Designing a minibinder against a YdhG-like domain-containing protein

Target, a YdhG-like domain-containing protein: MPKATAHLDQSGAPAMIDQRIAELSGWRGETLAHIRKLILSADAAIVEEFKWNQPVWSLQGIICTGEAYKAAIKTTFPKGASLEDPAGLFNSSLEGNVRRAIDFREGEGFDETAFIGLIRAAIALNAAGKTK

Starting binder: MEFIEKVIKVVVEFFKEKGLKVSEKELREFLIEMLEDLVEIPLKSQFDMFVMHVELDGGKIPKKYKKKLYKLEEEFEKKYGQ

The two are predicted to dock like this:
């Protein structure tokens, strides 16, 4: 276990995310695994966490979640209302004060490059808040 | 449904205390969808997702409200959970 810091790592989180993906067999598990790979590809420093009993990806704060519902995989961005979304990826939690989300549904494609861009924008926003 | 409306009432009270807006329609839709998924996902796990969304938008829920929320979830789970 790494030493505790202000940004405490959850060392068991990658295995817990593996388990969650395995429990979701079929399109939901495949989608969550794919999204996880895209998120991690955005920046090598991204930390996997498990909060509220859900996958969470963080770098100087939460970037987004990975949630599984019956008909969707959802990523929720806690600072989503403050992110530029030129590709229009946010399609859920649109009435939130600050959060926005993306529902990924069976058989629906999405702009993966734009998604990685959104992850990086969330990272940049977290970094900017940190310097204040 | 009585469970859903009781949960909404607690969350609305929390958001009013914070001076923040909240959509009762969005809360109701989330909770209805949660109950439709009970066969595949345990209620506690789904309720944690609901609480997460409330906190991601409204900030950390004070203990007094969180206790009310999870007492409601526990009582419902004893009656209908798997």
């Amino acid at each position: 276990m790494p030493k505790a810091t202000a940004h405490l790592d959850q060392s068991g989180a990658p295995a817990m995310i593996d388990q969650r993906i395995a429990e979701l067999s079929g399109w939901r598990g495949e989608t969550l695994a794919h999204i996880r790979k895209l998120i991690l590809s955005a920046d090598a420093a991204i930390v996997e966490e498990f909060k509220w009993n859900q996958p969470v990806w963080s770098l100087q704060g939460i970037i987004c979640t990975g949630e599984a519902y019956k008909a969707a995989i959802k990523t929720t961005f806690p600072k989503g209302a403050s992110l530029e979304d030129p590709a229009g990826l946010f399609n859920s939690s649109l009435e939130g004060n600050v959060r926005r989300a993306i529902d990924f549904r069976e058989g629906e494609g999405f702009d993966e490059t734009a998604f990685i861009g959104l992850i990086r924008a969330a990272i940049a926003l977290n970094a900017a808040g940190k310097t204040k | 449904m009585e469970f859903i409306e009781k949960v909404i009432k607690v969350v609305v009270e929390f958001f009013k205390e914070k001076g923040l807006k909240v959509s009762e329609k969005e809360l109701r839709e989330f909770l209805i969808e949660m109950l439709e998924d009970l066969v595949e996902i345990p209620l506690k796990s789904q309720f944690d997702m609901f609480v997460m969304h409330v906190e991601l938008d409204g900030g950390k829920i004070p203990k007094k409200y969180k206790k009310k929320l999870y007492k409601l979830e526990e009582e419902f789970e004893k009656k209908y959970g798997q």

All structures and binding effects described here were computed, not measured.

1. The first candidate made the swap F30A in the binder's second helix, where Phe30 rested against the target's Tyr69. There was reason to expect weaker binding than for its parent, the starting design. Ala30 made no steady contact, and although the binder's Ile41 reached Tyr69, its His53 lost packing against target Lys74 and Thr76. Alanine probably removed a useful contact without offering one of its own.

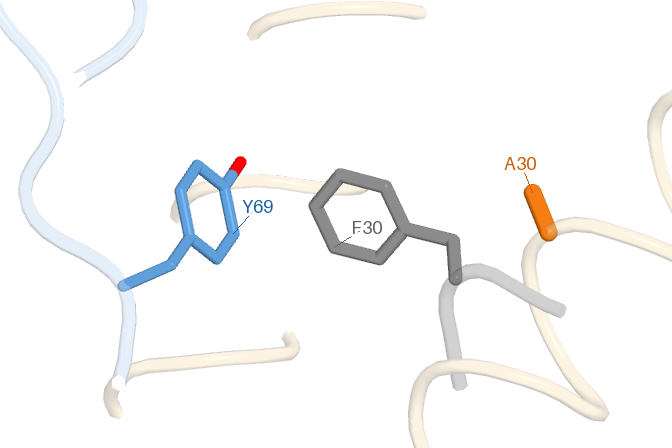
F30A beside target Tyr69, with the old side chain in gray, the new one in orange and the target residue in blue. These views use one predicted model apiece and draw its polar contacts as dashes; the description keeps to bonds found in a majority of the models.

2. This candidate combined F15S in the first helix with E55L in the third. Phe15 had only grazed target Asn97, while Glu55 hydrogen-bonded to target Trp52. Modeling suggested that the binder lost much of its affinity. It could not be placed reliably on the target, so no contacts explained the loss, and neither swap could be singled out.

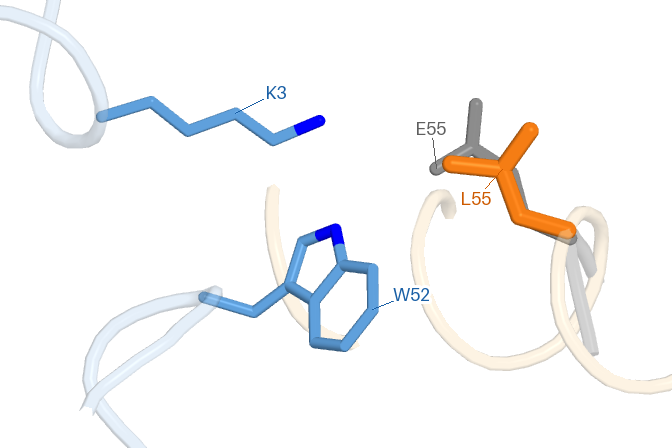
E55L, shown with target Lys3 and Trp52.

3. Next came D37N and D57A. In the second helix, Asp37 lay against target Lys70. In the third, Asp57 hydrogen-bonded to the target's backbone at Asn97, Val98 and Arg99 and formed a salt bridge with Arg99. The pair amounted to a large predicted downgrade to binding. No dependable binding position emerged. Losing a carboxylate that gripped the target loop seemed the likelier cause, though the swaps were not tested separately.

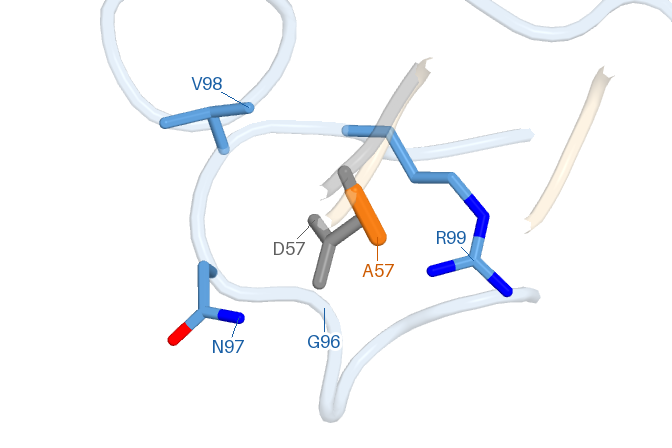
D57A laid onto the parent's pose, with target Gly96, Asn97, Val98 and Arg99.

4. F30L and D37W changed the second-helix residues that touched target Tyr69 and Lys70, respectively. The predicted effect was unfavorable for binding. Leu30 still met Tyr69, and Trp37 spread across target Leu24, Arg28, Ala68, Tyr69 and Lys70, while the binder's His53 lost contact with target Lys74. These contacts did not readily explain the result, but covering more surface was evidently not enough.

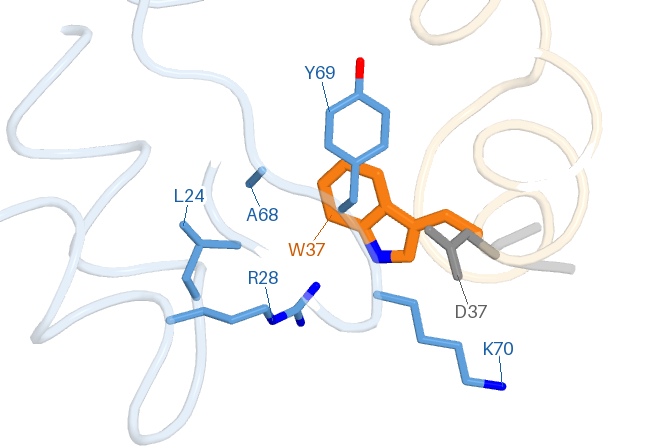
D37W among target Leu24, Arg28, Ala68, Tyr69 and Lys70.

5. Still on the starting design, F30E replaced the ring beside target Tyr69, and E55S replaced the glutamate bonded to target Trp52. There was reason to expect much stronger binding, and this candidate became the parent. The binder shifted: Glu30 formed a salt bridge with target Arg99, and the binder's Glu26 gained hydrogen bonds to the backbone of target Leu94 and Glu95. Ser55 had no steady partner, and some packing elsewhere was lost. The new polar contacts plausibly outweighed those losses, although the two swaps shared the credit.

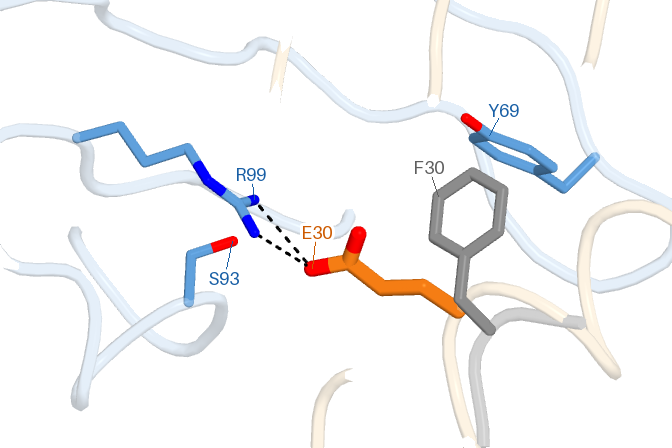
F30E, shown with target Tyr69, Ser93 and Arg99.

6. H53K changed a third-helix histidine that hydrogen-bonded to target Glu67 and Thr76 and lay against target Arg99. Modeling suggested that the binder gained affinity, and the swap was carried forward into a new parent. Lys53 formed a salt bridge with Glu67 and a hydrogen bond to target Tyr69, while the binder's Glu30 added one to target Ser93. A long, positively charged side chain apparently suited Glu67 well enough to offset the like charge of nearby Arg99.

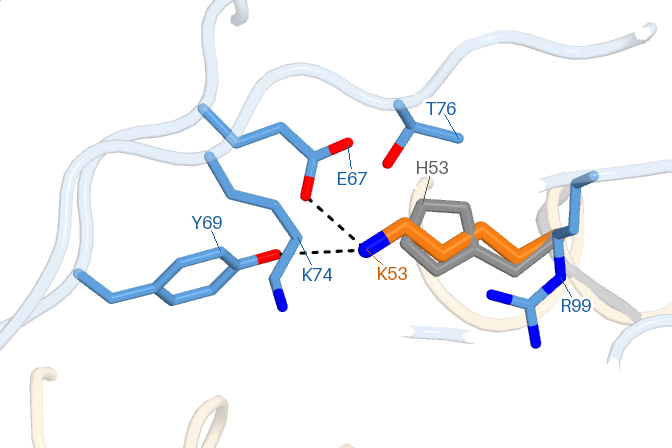
H53K among target Glu67, Tyr69, Lys74, Thr76 and Arg99.

7. P42S altered a loop proline that brushed target Asn53, and K53H restored histidine in place of the lysine bonded to target Glu67 and Tyr69. Together they were a large downgrade to predicted binding. Ser42 made no lasting contact. His53 recovered its earlier hydrogen bonds, but the salt bridge was gone, as was the bond from binder Glu30 to target Ser93. This fitted a preference for lysine, though removing the proline may also have hurt.

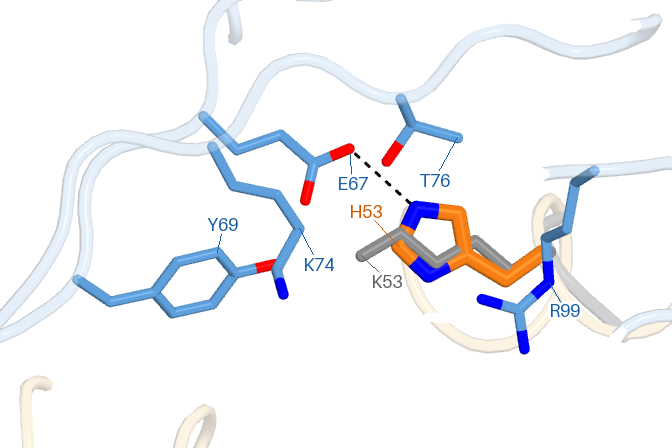
K53H among target Glu67, Tyr69, Lys74, Thr76 and Arg99.

8. E30Y put an aromatic ring where Glu30 engaged target Ser93 and Arg99. The computed effect was strongly unfavorable for binding. Tyr30 only skimmed target Tyr69. The binder's Glu26 also lost its bonds to the target backbone, and its Glu33 lost a salt bridge to target Lys74. Glutamate at position 30 therefore seemed both to pair with Arg99 and to hold the second helix where its neighbors could make their own contacts.

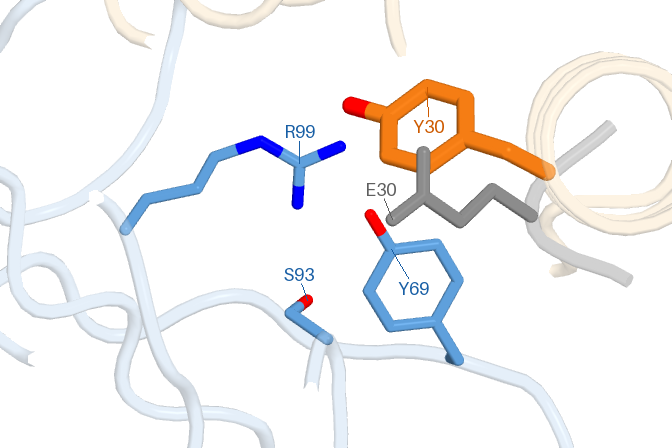
E30Y, shown with target Tyr69, Ser93 and Arg99.

9. E26I replaced a second-helix glutamate that touched target Ser93 and hydrogen-bonded to the backbone of target Leu94 and Glu95, close to Glu95's negative charge. There was reason to expect that the swap weakened binding. Ile26 kept only packing against Glu95, although the binder's Ser23 gained a hydrogen bond to it. An isoleucine side chain cannot hydrogen-bond, and the lost bonds were probably worth more than the relief from charge repulsion.

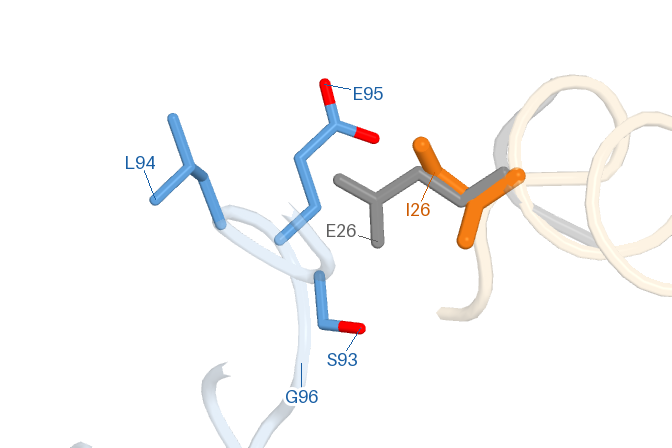
E26I beside target Ser93, Leu94, Glu95 and Gly96.

10. K53M exchanged the lysine that reached target Glu67 and Tyr69 for an uncharged side chain of similar size. Modeling suggested a large loss of affinity. Met53 retained the packing and backbone hydrogen bond with target Arg99, but neither the salt bridge nor the bond to Tyr69. With no other contact changes, this pointed to the charged tip of lysine as the part that mattered.

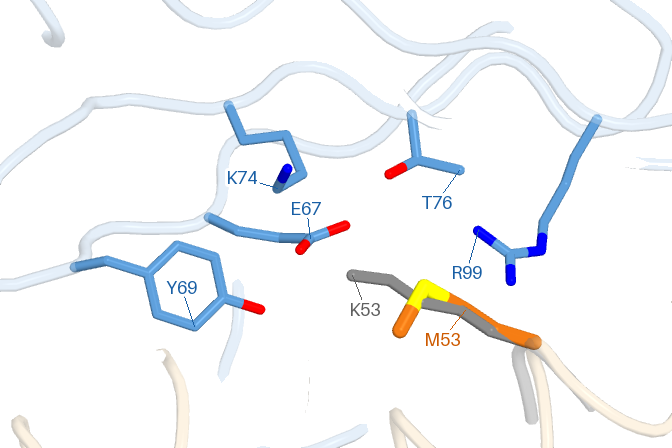
K53M among target Glu67, Tyr69, Lys74, Thr76 and Arg99.

11. F15N and L56R were made together. Phe15 lightly touched target Asn97, and Leu56, in the third helix, nestled against target Pro78 and Arg99. The pair represented a large predicted downgrade to binding. The complex could not be modeled with confidence. Arg56 may have been repelled by Arg99, or losing Phe15 may have loosened the binder's own fold, but there were no contacts to decide between these ideas.

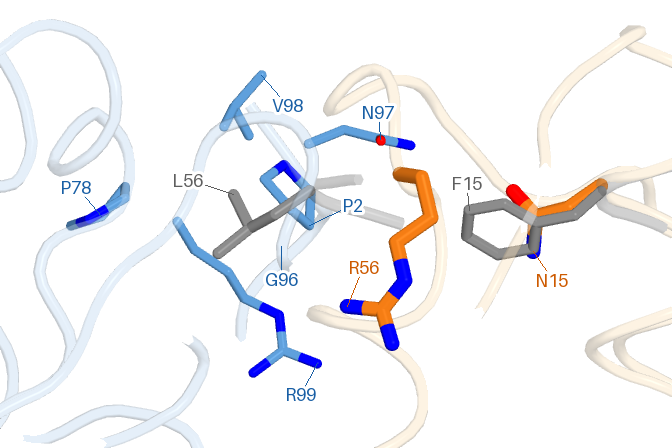
L56R and F15N laid onto the parent's pose, with target Pro2, Pro78 and Gly96 through Arg99.

12. E40D shortened a second-helix glutamate that formed a salt bridge with target Arg28, while S55E restored glutamate where serine had no steady contact. The predicted effect was roughly neutral for binding, and the parent was kept. Neither new residue held on to the target, and the contacts from binder Ser45 to target Asn53 and from binder Lys53 to target Tyr69 disappeared. Unless the swaps offset each other, these contacts and the Arg28 bridge were dispensable, and serine at 55 had contributed little to the earlier gain.

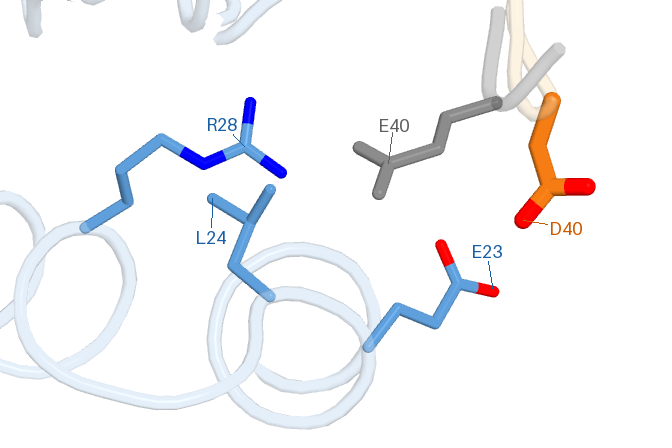
E40D, shown with target Glu23, Leu24 and Arg28.

13. L20T changed a loop residue in glancing contact with target Asn97, and E26V replaced the glutamate bonded to the backbone of target Leu94 and Glu95. There was reason to expect much weaker binding. Thr20 remained peripheral, Val26 hardly reached Glu95, and the binder's Glu30 lost its bond to target Ser93. New backbone bonds around target Lys70 apparently did not compensate. The result echoed E26I, although L20T could have added to the cost.

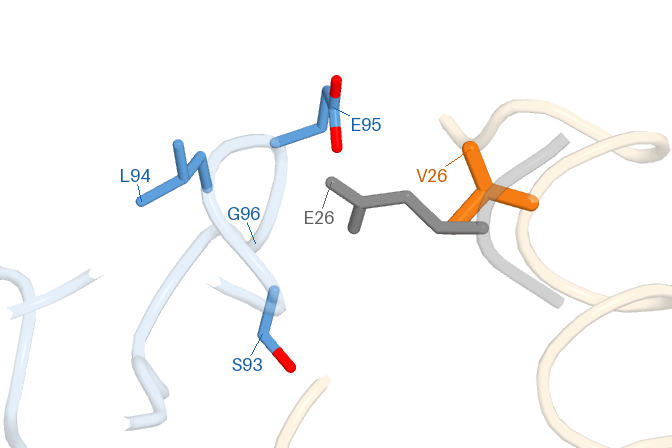
E26V beside target Ser93, Leu94, Glu95 and Gly96.

14. F15K replaced the ring that grazed target Asn97, and E30F returned phenylalanine to the position bonded to target Ser93 and Arg99. Modeling suggested that affinity fell sharply. Lys15 still only grazed Asn97, Phe30 settled against target Tyr69, and the binder's Glu26 lost its grip on the target loop, although the third helix gained some contacts. The resemblance to E30Y suggested that losing Glu30 mattered, with an unknown share due to F15K.

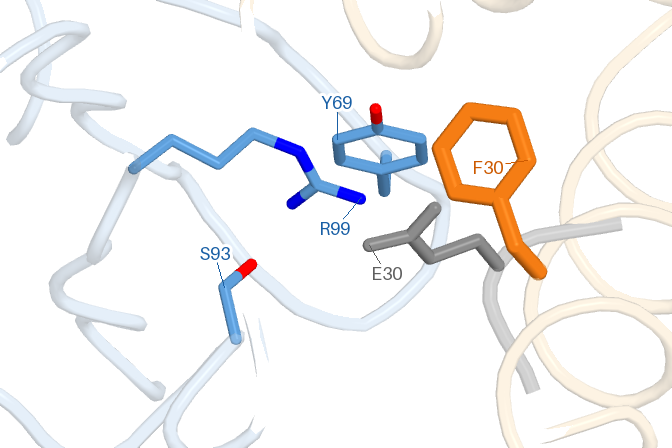
E30F, shown with target Tyr69, Ser93 and Arg99.

15. K21L changed a loop lysine whose backbone hydrogen-bonded to target Asn97. It proved a large downgrade to predicted binding. The binder shifted, Leu21 made no stable contact, and the binder's Ser23 and Glu26 lost contacts along target Ser93 to Glu95. Because the original bond came from the backbone, the side chain's role was probably indirect, perhaps in setting the shape of the binder's loop.

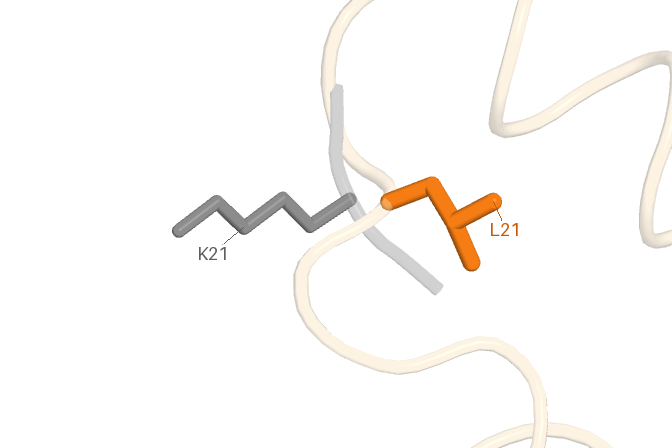
K21L with the parent laid onto the new pose, and no target residue close enough to be drawn.

16. E30F and K53F placed aromatic rings at the positions that formed salt bridges with target Arg99 and Glu67, respectively. The computed effect was strongly unfavorable for binding. Phe30 only brushed target Tyr69 and Arg99, while Phe53 lay against target Glu67, Thr76 and Arg99. Both bridges were lost, along with the bond from binder Glu26 to target Leu94. Nonpolar bulk seemed a poor substitute for complementary charge here.

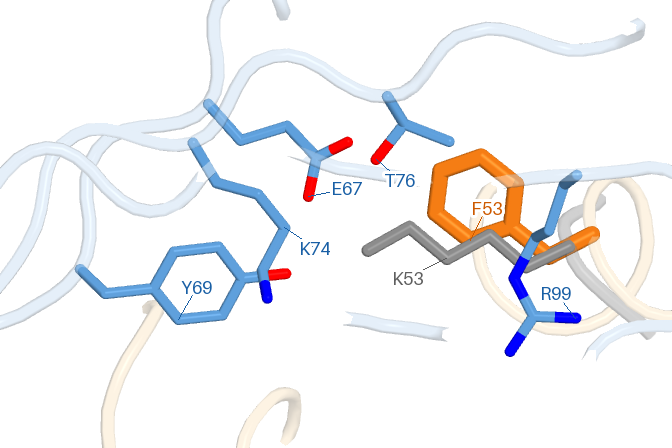
K53F among target Glu67, Tyr69, Lys74, Thr76 and Arg99.

The best design overall was candidate 6, which carried F30E, H53K and E55S. Its interface was modeled with confidence, and it was predicted to bind far better than the starting design.

Final binder: MEFIEKVIKVVVEFFKEKGLKVSEKELREELIEMLEDLVEIPLKSQFDMFVMKVSLDGGKIPKKYKKKLYKLEEEFEKKYGQ

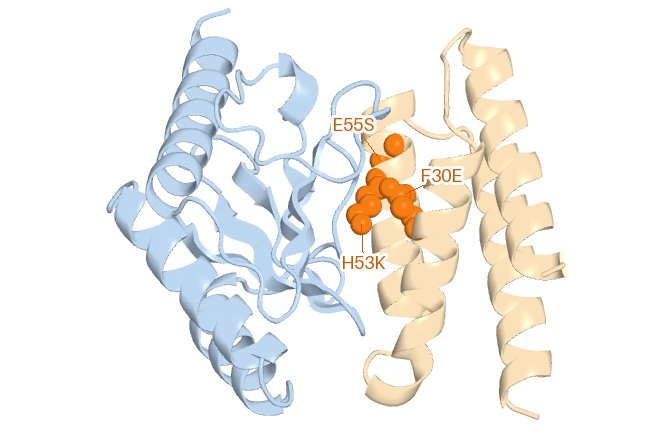
The final complex, with the target in pale blue, the binder in pale orange and the side chains that differ from the start as orange spheres.

Against this target, the predictions favored well-placed charges and hydrogen bonds. On the binder's second helix, they favored glutamate at 30 for target Arg99 and Ser93, and glutamate at 26 for the backbone of target Leu94 and Glu95. On the third helix, they favored lysine at 53 for target Glu67. They also supported keeping the binder's Asp57 against the target loop from Asn97 to Arg99, and its nonpolar Leu56 against target Pro78, though each was changed only alongside another swap. Binder positions 40 and 55 appeared more tolerant, at least of the polar residues tried.

The predictions argued against hydrophobic replacements at binder positions 21, 26, 30 and 53, even where these removed a nearby like charge, and showed no benefit from the candidate with tryptophan at 37. They also suggested caution with the binder's Phe15: it scarcely met the target, yet every paired swap that included it fared much worse.